# Mutating a helical minibinder against a DUF2829 protein

The starting design is an 85-residue minibinder with three helices, modelled against a DUF2829 domain-containing protein from Lapidilactobacillus. All structures and binding effects described here come from computation, not experiment.

Target sequence: MLINDQQVISIQIIKIINAKKIKCLTENGHIINLHITSAEKKDPLFWWSLIKIYTAQLWIPIAKQTKTLLATDWLASPEPV

Starting binder: QSRSRKQMRLFMLLFRLQRVIGTLSGKFRYFIIFVKALIENGRSTEEQFEIILEEFKEEFKNSDGSVAFEAFERLFKELIEILKQ

Predicted starting complex, target first:
């Protein structure tokens, strides 16, 4: 992962009310709302995947400052062999 | 940082899938986020990943990126093969 702990926080989705109210529990015990971009709001694959994450009660990383899902570069390069 | 050889192979394939997604205008990005979350949360069994692939195919087969969807499916099945080991 390219982002250190200072920029990333782990969350678990505890309630999905609507696109503006997705309550998450942080690793520090706080309740926050996950921010959904306009593009994400319109993407059925986003909602399918988010619901799967919620149903499975998974912990996922988000950008701490913006409270958004990480960009596509979240997967770090493989460890050198 | 202490990752097993198996987890390394899984992340290598996820990296390749991420590159394929980049050519598909991000269509499958969120599916990969879900799969990565499963692996990092210790919920990566071959049976579970086979079920997830079938559910994904049923949900999104008509959005058919055509060749790109086939490439994605092939790479995801390689993930499943690694989980068998």
């Amino acid at each position: 992962m390219l982002i250190n702990d200072q920029q990333v926080i782990s969350i678990q989705i505890i309630k999905i009310i609507n696109a503006k109210k997705i309550k998450c529990l942080t690793e520090n015990g706080h309740i926050i709302n996950l921010h959904i971009t306009s593009a994400e709001k319109k993407d059925p694959l986003f909602w399918w995947s988010l619901i799967k994450i919620y149903t499975a009660q998974l912990w996922i990383p988000i950008a701490k400052q913006t409270k958004t899902l990480l960009a596509t570069d979240w997967l770090a390069s493989p460890e050198p062999v | 940082q202490s990752r097993s050889r198996k987890q390394m192979r899984l992340f290598m394939l996820l990296f390749r899938l991420q590159r394929v997604i980049g050519t598909l205008s991000g269509k499958f990005r969120y599916f990969i986020i879900f799969v990565k979350a499963l692996i990092e949360n210790g919920r990566s069994t071959e049976e579970q990943f086979e079920i997830i692939l079938e559910e994904f195919k049923e949900e999104f087969k008509n959005s058919d990126g055509s060749v790109a969807f086939e490439a994605f499916e092939r790479l995801f099945k390689e993930l499943i093969e690694i989980l068998k080991q």

The binder's second helix makes most of the contacts. Its Tyr30 hydrogen-bonds to target Glu40, and its Phe34 lies against target Trp48, Lys52, Ile53 and Leu58. The first helix reaches target Leu75, while the third covers target Leu45 and Trp48.

Each mutant is built from the best design so far, the incumbent, and compared with it. Mutated residues always belong to the binder.

## G22K and K27Q

Gly22, in the first helix, has no steady target contact, and Lys27, in the second, only grazes target Leu45. The mutant is far less likely to bind, by the model, and has no reliable pose. Such sparse contacts do not explain the loss.

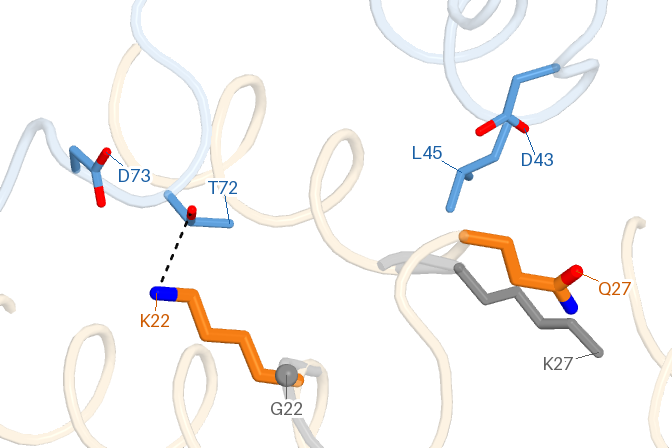
K27Q and G22K near target Leu45 and Asp73, with old side chains gray, new ones orange and target residues blue. Throughout, dashed lines are the polar contacts of just the one model drawn; the text follows the consensus of the predictions, so the two can differ.

## Y30W, F34Y, N41S and E55Y

Besides the two central aromatics, this changes Asn41, which hydrogen-bonds to the backbone of target Trp59, and Glu55, which pairs with target Lys52. Computed binding goes down sharply, with no dependable placement. Tryptophan may be too bulky at position 30 and serine too short at 41, but neither is tested alone.

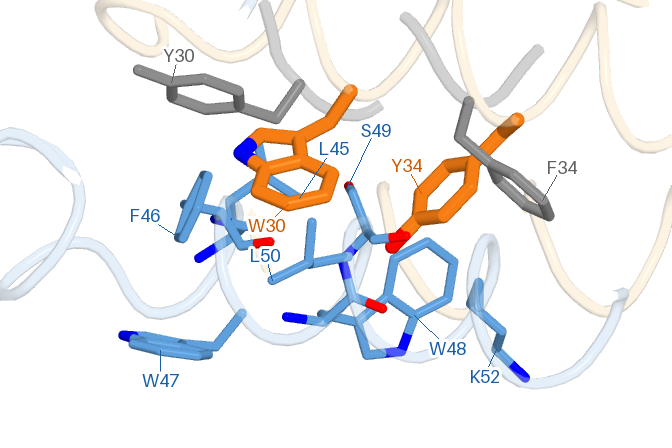
Y30W and F34Y, overlaid on the incumbent's pose, near target Phe46, Trp48 and Lys52.

## F31L, I32F, F34Y and N41Q

Along the second helix, Phe31 rests on target Trp48 and Ile32 brushes target Trp74. Phe34 fills its central site, and Asn41 touches target Leu58 and Trp59. This mutant is predicted to bind more tightly and becomes the incumbent, carrying all four mutations forward.

Phe32 now lies against target Asp73 and Trp74, and Tyr34 keeps the old ring's partners. Gln41 retains the backbone hydrogen bond and adds packing on target Trp59. Leu31 keeps its backbone bond to target Ser49, although the Glu55 salt bridge disappears. Broader packing plausibly helps, but the credit belongs to the set.

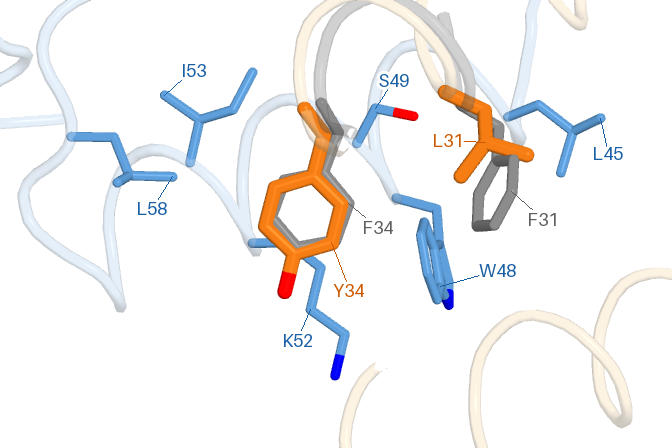
F34Y and F31L beside target Trp48, Ser49, Lys52 and Leu58.

## K27Y, F32Y, Q41V and R43L

Lys27 touches target Leu45, and Phe32 meets target Asp73 and Trp74. Gln41 and the loop residue Arg43 hydrogen-bond to the target backbone at Trp59, Ala56 and Gln57. Predicted affinity decreases greatly, and no convincing pose emerges. Valine and leucine side chains cannot form hydrogen bonds, which may leave that backbone unsatisfied.

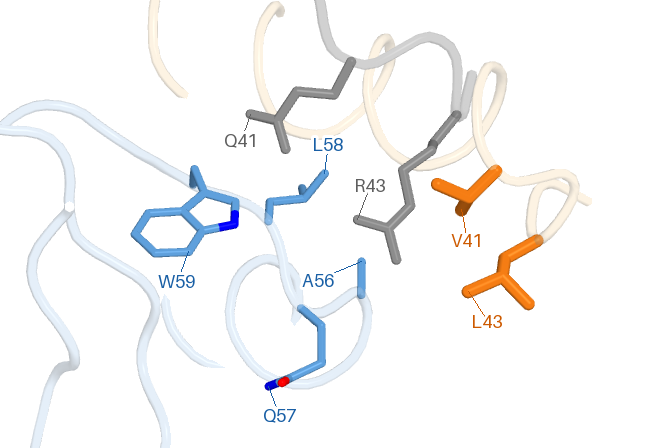
Q41V and R43L, overlaid on the incumbent's pose, beside target Ala56 through Trp59.

## R29A, Y30F, I33E and E55G

Arg29 and Tyr30 both engage target Glu40, Ile33 contacts target Ile60 and Leu69, and Glu55 leans on target Trp48. The modelled interface deteriorates badly, leaving the pose uncertain. Removing both polar partners of Glu40 could be costly, as could putting a charge among hydrophobic side chains.

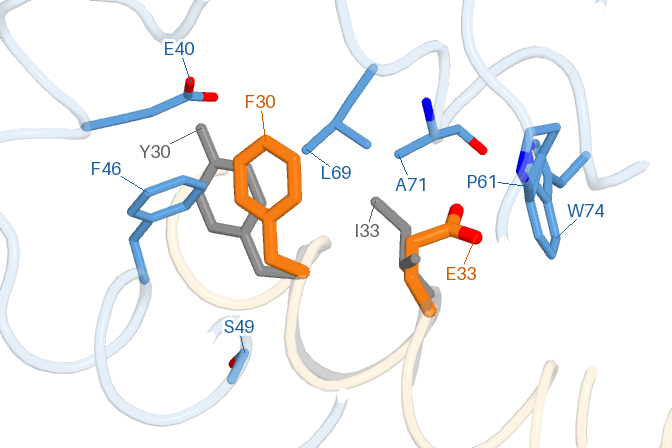
Y30F and I33E with target Glu40, Phe46, Leu69 and Trp74.

## L14S, R29F, F32K and Q41H

Leu14 skims target Leu75, and Arg29 forms a salt bridge with target Glu40. Phe32 and Gln41 lie against target Trp74 and Trp59, respectively. The model finds binding much less likely and cannot settle on a pose. Losing a charge pair and an aromatic contact together is a plausible cause.

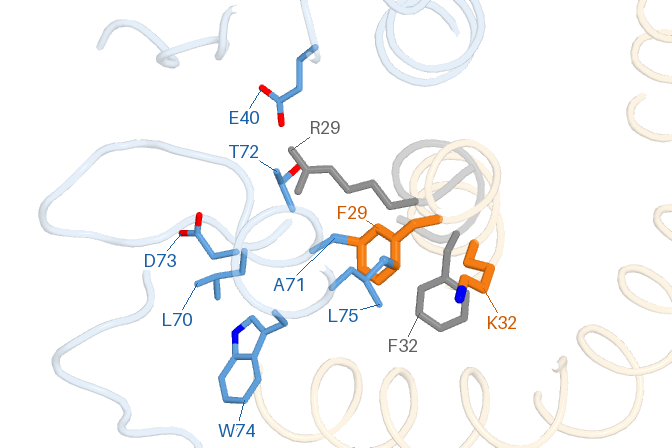
R29F and F32K near target Glu40, Ala71 and Trp74.

## S25K and R43K

Both positions lie in loops. Ser25 has no steady partner, while Arg43 touches target Leu58 and bonds to the backbone of target Ala56 and Gln57. Predicted affinity increases, and the incumbent now carries both lysines.

Lys43 keeps the Ala56 bond and Leu58 contact but loses Gln57, and Lys25 makes no lasting contact. The contacts do not account for the gain.

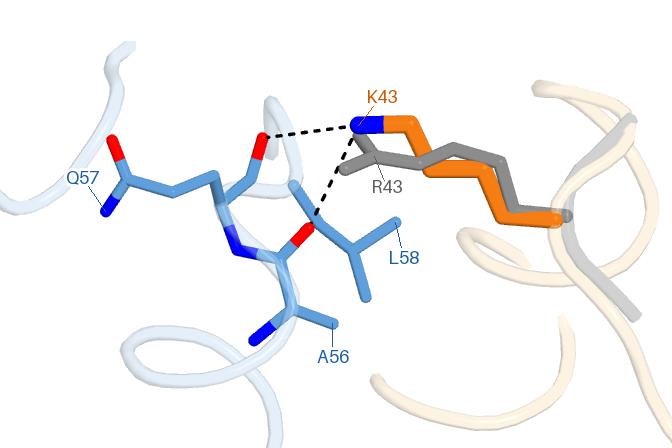
R43K beside target Ala56, Gln57 and Leu58.

## I21V and E55M

Ile21, in the first helix, has no regular target partner, and Glu55, in the third, rests on target Trp48. The mutant is predicted to bind more weakly. Met55 still touches Trp48, but the binder's Phe56 loses target Leu45 and Trp48, suggesting that the third helix sits less well.

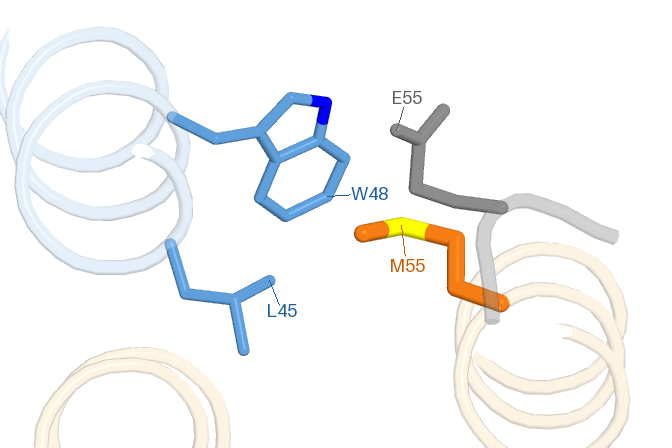
E55M next to target Leu45 and Trp48.

## Q18R and I51E

Gln18 lies against target Trp74 and Leu75 and hydrogen-bonds to the latter's backbone. Ile51 makes only glancing contact with target Trp48 and Lys52. Computed binding is essentially unchanged, so the incumbent stays.

Arg18 keeps only Trp74, while Glu51 packs against Trp48 and forms a salt bridge with Lys52. The gain and loss may cancel.

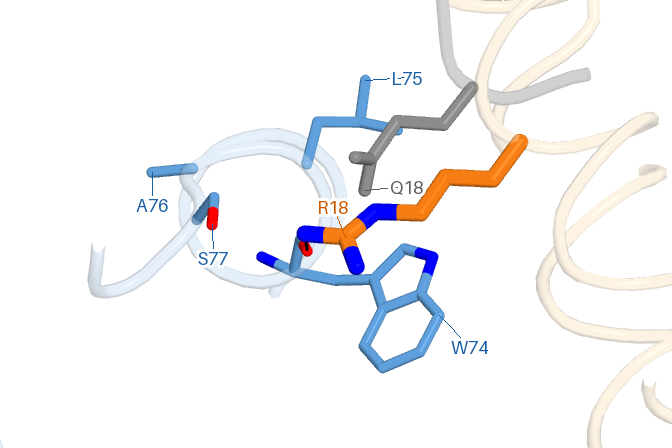
Q18R near target Trp74, Leu75 and Ala76.

## Q18I and L38I

Gln18 supplies its bond to the target Leu75 backbone, and Leu38 contacts target Leu58. Computed binding goes down. Ile38 still reaches Leu58, whereas Ile18 touches Leu75 without the hydrogen bond or the Trp74 contact. A short, branched, nonpolar side chain may suit this exposed backbone poorly.

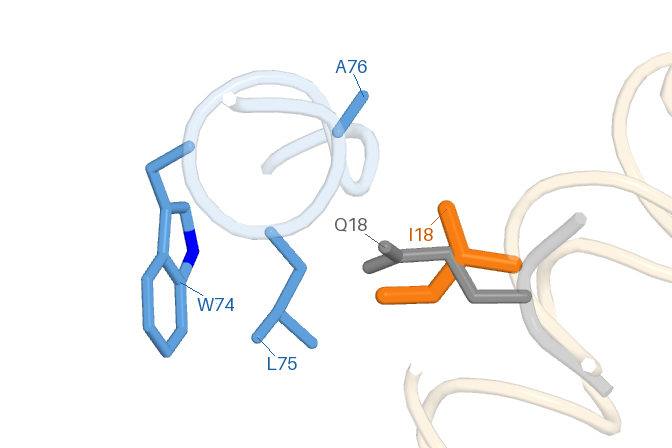
Q18I beside target Trp74, Leu75 and Ala76.

## L31F and L38E

Leu31 touches target Trp48 and bonds through its backbone to target Ser49, while Leu38 sits on target Leu58. The mutant is predicted to bind far more weakly.

Both new residues keep those partners, but the binder's Ile52 and Glu55 lose target Trp48. Phe31 was present in the starting design, so suspicion falls more on Glu38, which places a charge against a hydrophobic side chain.

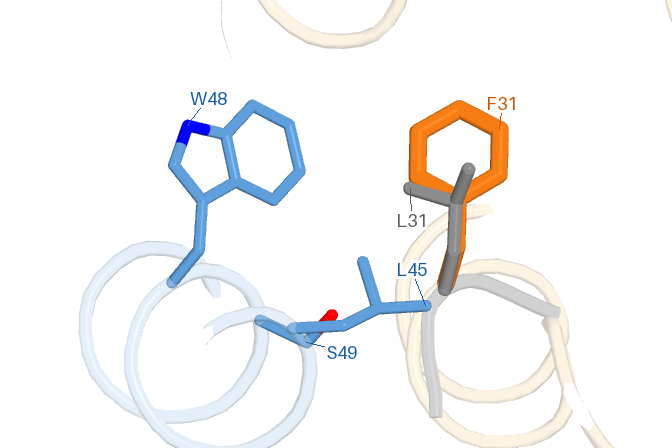
L31F with target Leu45, Trp48 and Ser49.

## Q18M, F28W, Y30L and Q41V

Gln18, Tyr30 and Gln41 hydrogen-bond to target Leu75, Glu40 and Trp59, respectively, and Phe28 covers target Leu45. Predicted affinity decreases steeply, with no trustworthy pose. Three polar anchors vanish at once, and extra hydrophobic surface probably cannot replace them.

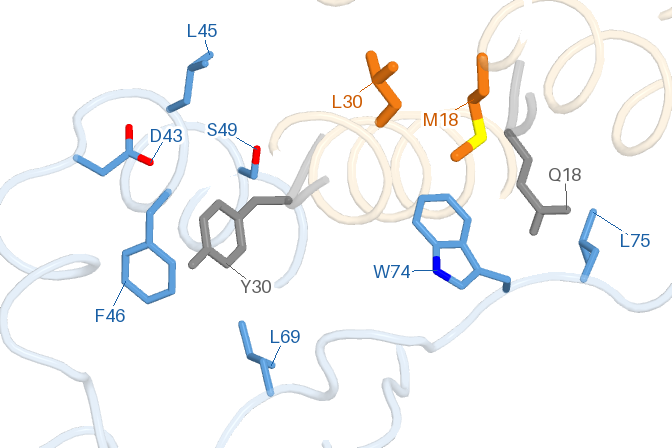
Y30L and Q18M, overlaid on the incumbent's pose, near target Phe46, Leu69 and Leu75.

## F11P and Y34Q

Phe11, in the first helix, makes no steady target contact. Tyr34 nestles among target Trp48, Lys52, Ile53 and Leu58. By the model, binding becomes far less likely, and no clear pose forms. Proline could disrupt the helix, and glutamine lacks a ring to cover the central site. Either might suffice.

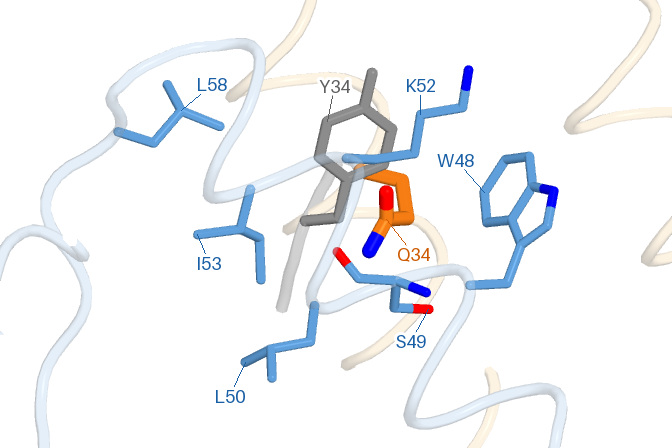
Y34Q, overlaid on the incumbent's pose, among target Trp48, Lys52, Ile53 and Leu58.

## L14F and R29N

Leu14 contacts target Leu75, while Arg29 pairs with target Glu40 and touches target Ala71. The modelled interface deteriorates.

The binder shifts, with Phe14 reaching target Trp74 and Asn29 hydrogen-bonding to it. The salt bridge is gone, and Gln18 loses its packing on target Trp74 and Leu75. The new contacts apparently do not repay these losses.

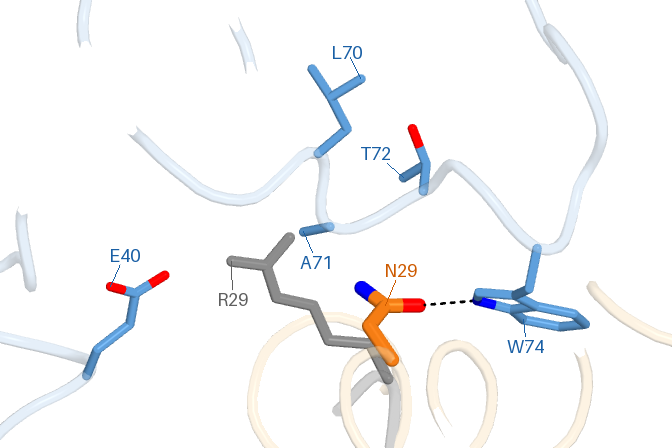
R29N near target Glu40, Ala71 and Trp74.

## F28W, L31E, Y34H and K36R

Phe28 covers target Leu45, Leu31 touches target Trp48, and Tyr34 occupies the central site. Lys36 pairs with target Asp73 and touches target Leu75. Predicted affinity decreases.

Glu31 gains a salt bridge to target Lys52 but leaves Trp48. Trp28 has no steady partner, His34 keeps only target Lys52 and Ile53, and Arg36 touches target Trp74 and Leu75 without pairing with Asp73. The lost hydrophobic coverage likely outweighs the new polar contacts.

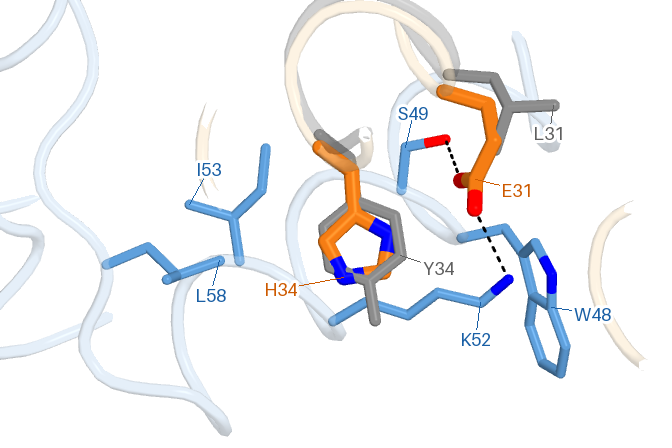
Y34H and L31E beside target Trp48, Ser49, Lys52 and Ile53.

## F15P, Q18R, Q41N and F56A

Phe15 rests on target Pro78, and Phe56 on target Leu45 and Trp48. Gln18 and Gln41 bond to the backbone of target Leu75 and Trp59. Computed binding goes down a long way.

The pose shifts, Pro15 and Ala56 lose touch with the target, and Tyr30 loses its bond to target Glu40. Arg18 bonds to the target Thr72 backbone, while Asn41 keeps its partners. Since Q18R appeared earlier without net cost, the helix-breaking proline and the missing rings are likelier causes.

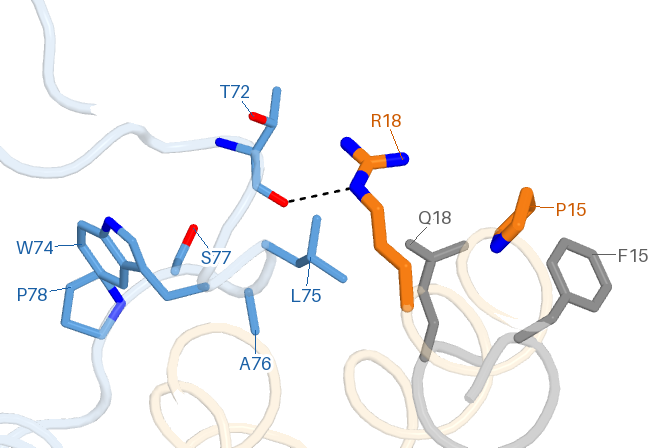
Q18R and F15P near target Thr72, Leu75 and Pro78.

## M12T, Y30N, K36N and Q41Y

Met12 has no steady partner. Tyr30 contacts target Glu40, Phe46 and Leu69, Lys36 pairs with target Asp73, and Gln41 bonds to target Trp59. The mutant is much less likely to bind, by the model, and lacks a credible pose. Asparagine is probably too short to replace either the ring or the lysine.

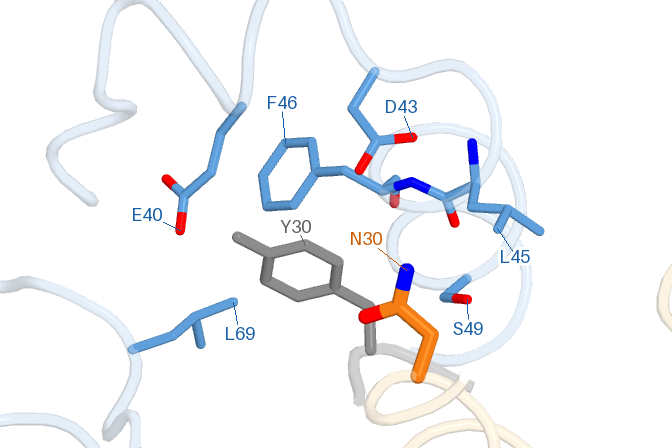
Y30N, overlaid on the incumbent's pose, near target Glu40, Phe46 and Leu69.

## Q18R and E55M

Gln18 touches target Trp74 and Leu75, and Glu55 touches target Trp48. This pairing is predicted to bind more weakly.

Arg18 spreads across target Asp73 through Leu75 without the backbone bond. Met55 stays on Trp48, but the binder's Phe56 again loses both partners. Both E55M mutants share that loss, which points toward the methionine without isolating it.

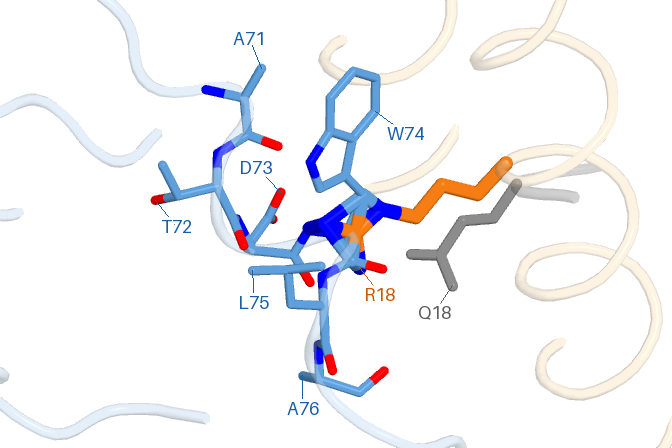
Q18R beside target Asp73, Trp74 and Leu75.

## K36V, Q41M, K43H and E55L

Lys36 pairs with target Asp73, Gln41 and Lys43 bond to the backbone of target Trp59 and Ala56, and Glu55 meets target Trp48. The modelled interface deteriorates severely, leaving no reliable pose. Stripping polar contacts from several sites is a likely reason.

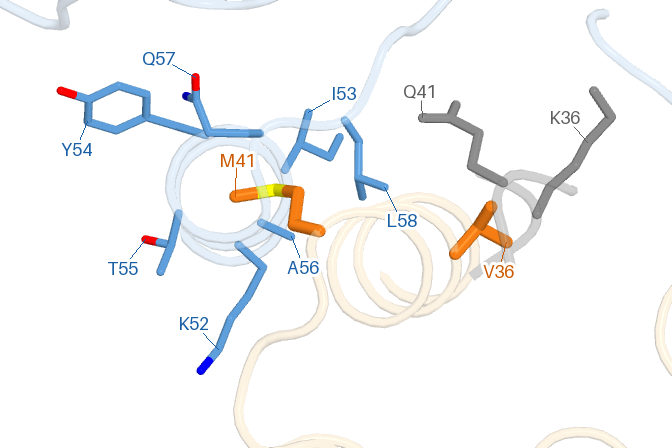
K36V and Q41M, overlaid on the incumbent's pose, with target Lys52, Ala56 and Leu58.

## The resulting design

The best design carries S25K, F31L, I32F, F34Y, N41Q and R43K. It is predicted to bind far more tightly than the start, with a confidently modelled interface.

Final binder: QSRSRKQMRLFMLLFRLQRVIGTLKGKFRYLFIYVKALIEQGKSTEEQFEIILEEFKEEFKNSDGSVAFEAFERLFKELIEILKQ

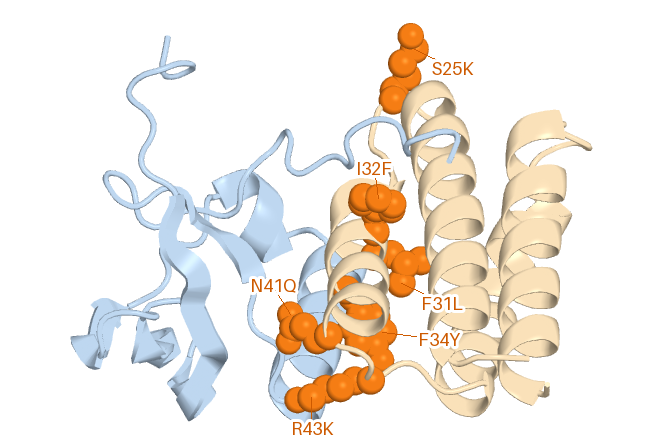
The whole final complex, with the target pale blue, the binder pale orange and side chains that differ from the start as orange spheres.

## What this target wants

The predictions favor hydrophobic coverage surrounded by well-placed polar contacts. Because every mutant combines mutations, these positional preferences are inferences.

On the binder, position 34 suits phenylalanine or tyrosine, against target Trp48, Lys52, Ile53 and Leu58. Position 30 favors tyrosine, which both packs against target Phe46 and Leu69 and hydrogen-bonds to target Glu40. Binder Phe28, Leu31 and Phe56 cover target Leu45 and Trp48, while Phe32, Ile33 and Leu38 cover target Trp74, Ile60 and Leu58, respectively.

Around this core, the model favors binder Arg29 and Lys36 opposite target Glu40 and Asp73. Glutamine at 18, an amide at 41 and a long basic side chain at 43 supply hydrogen bonds to the target backbone.

The predictions argue against charges at 33 or 38, prolines in the first helix, methionine at 55, shrinking the central aromatics, and exchanging polar anchors for hydrophobic side chains.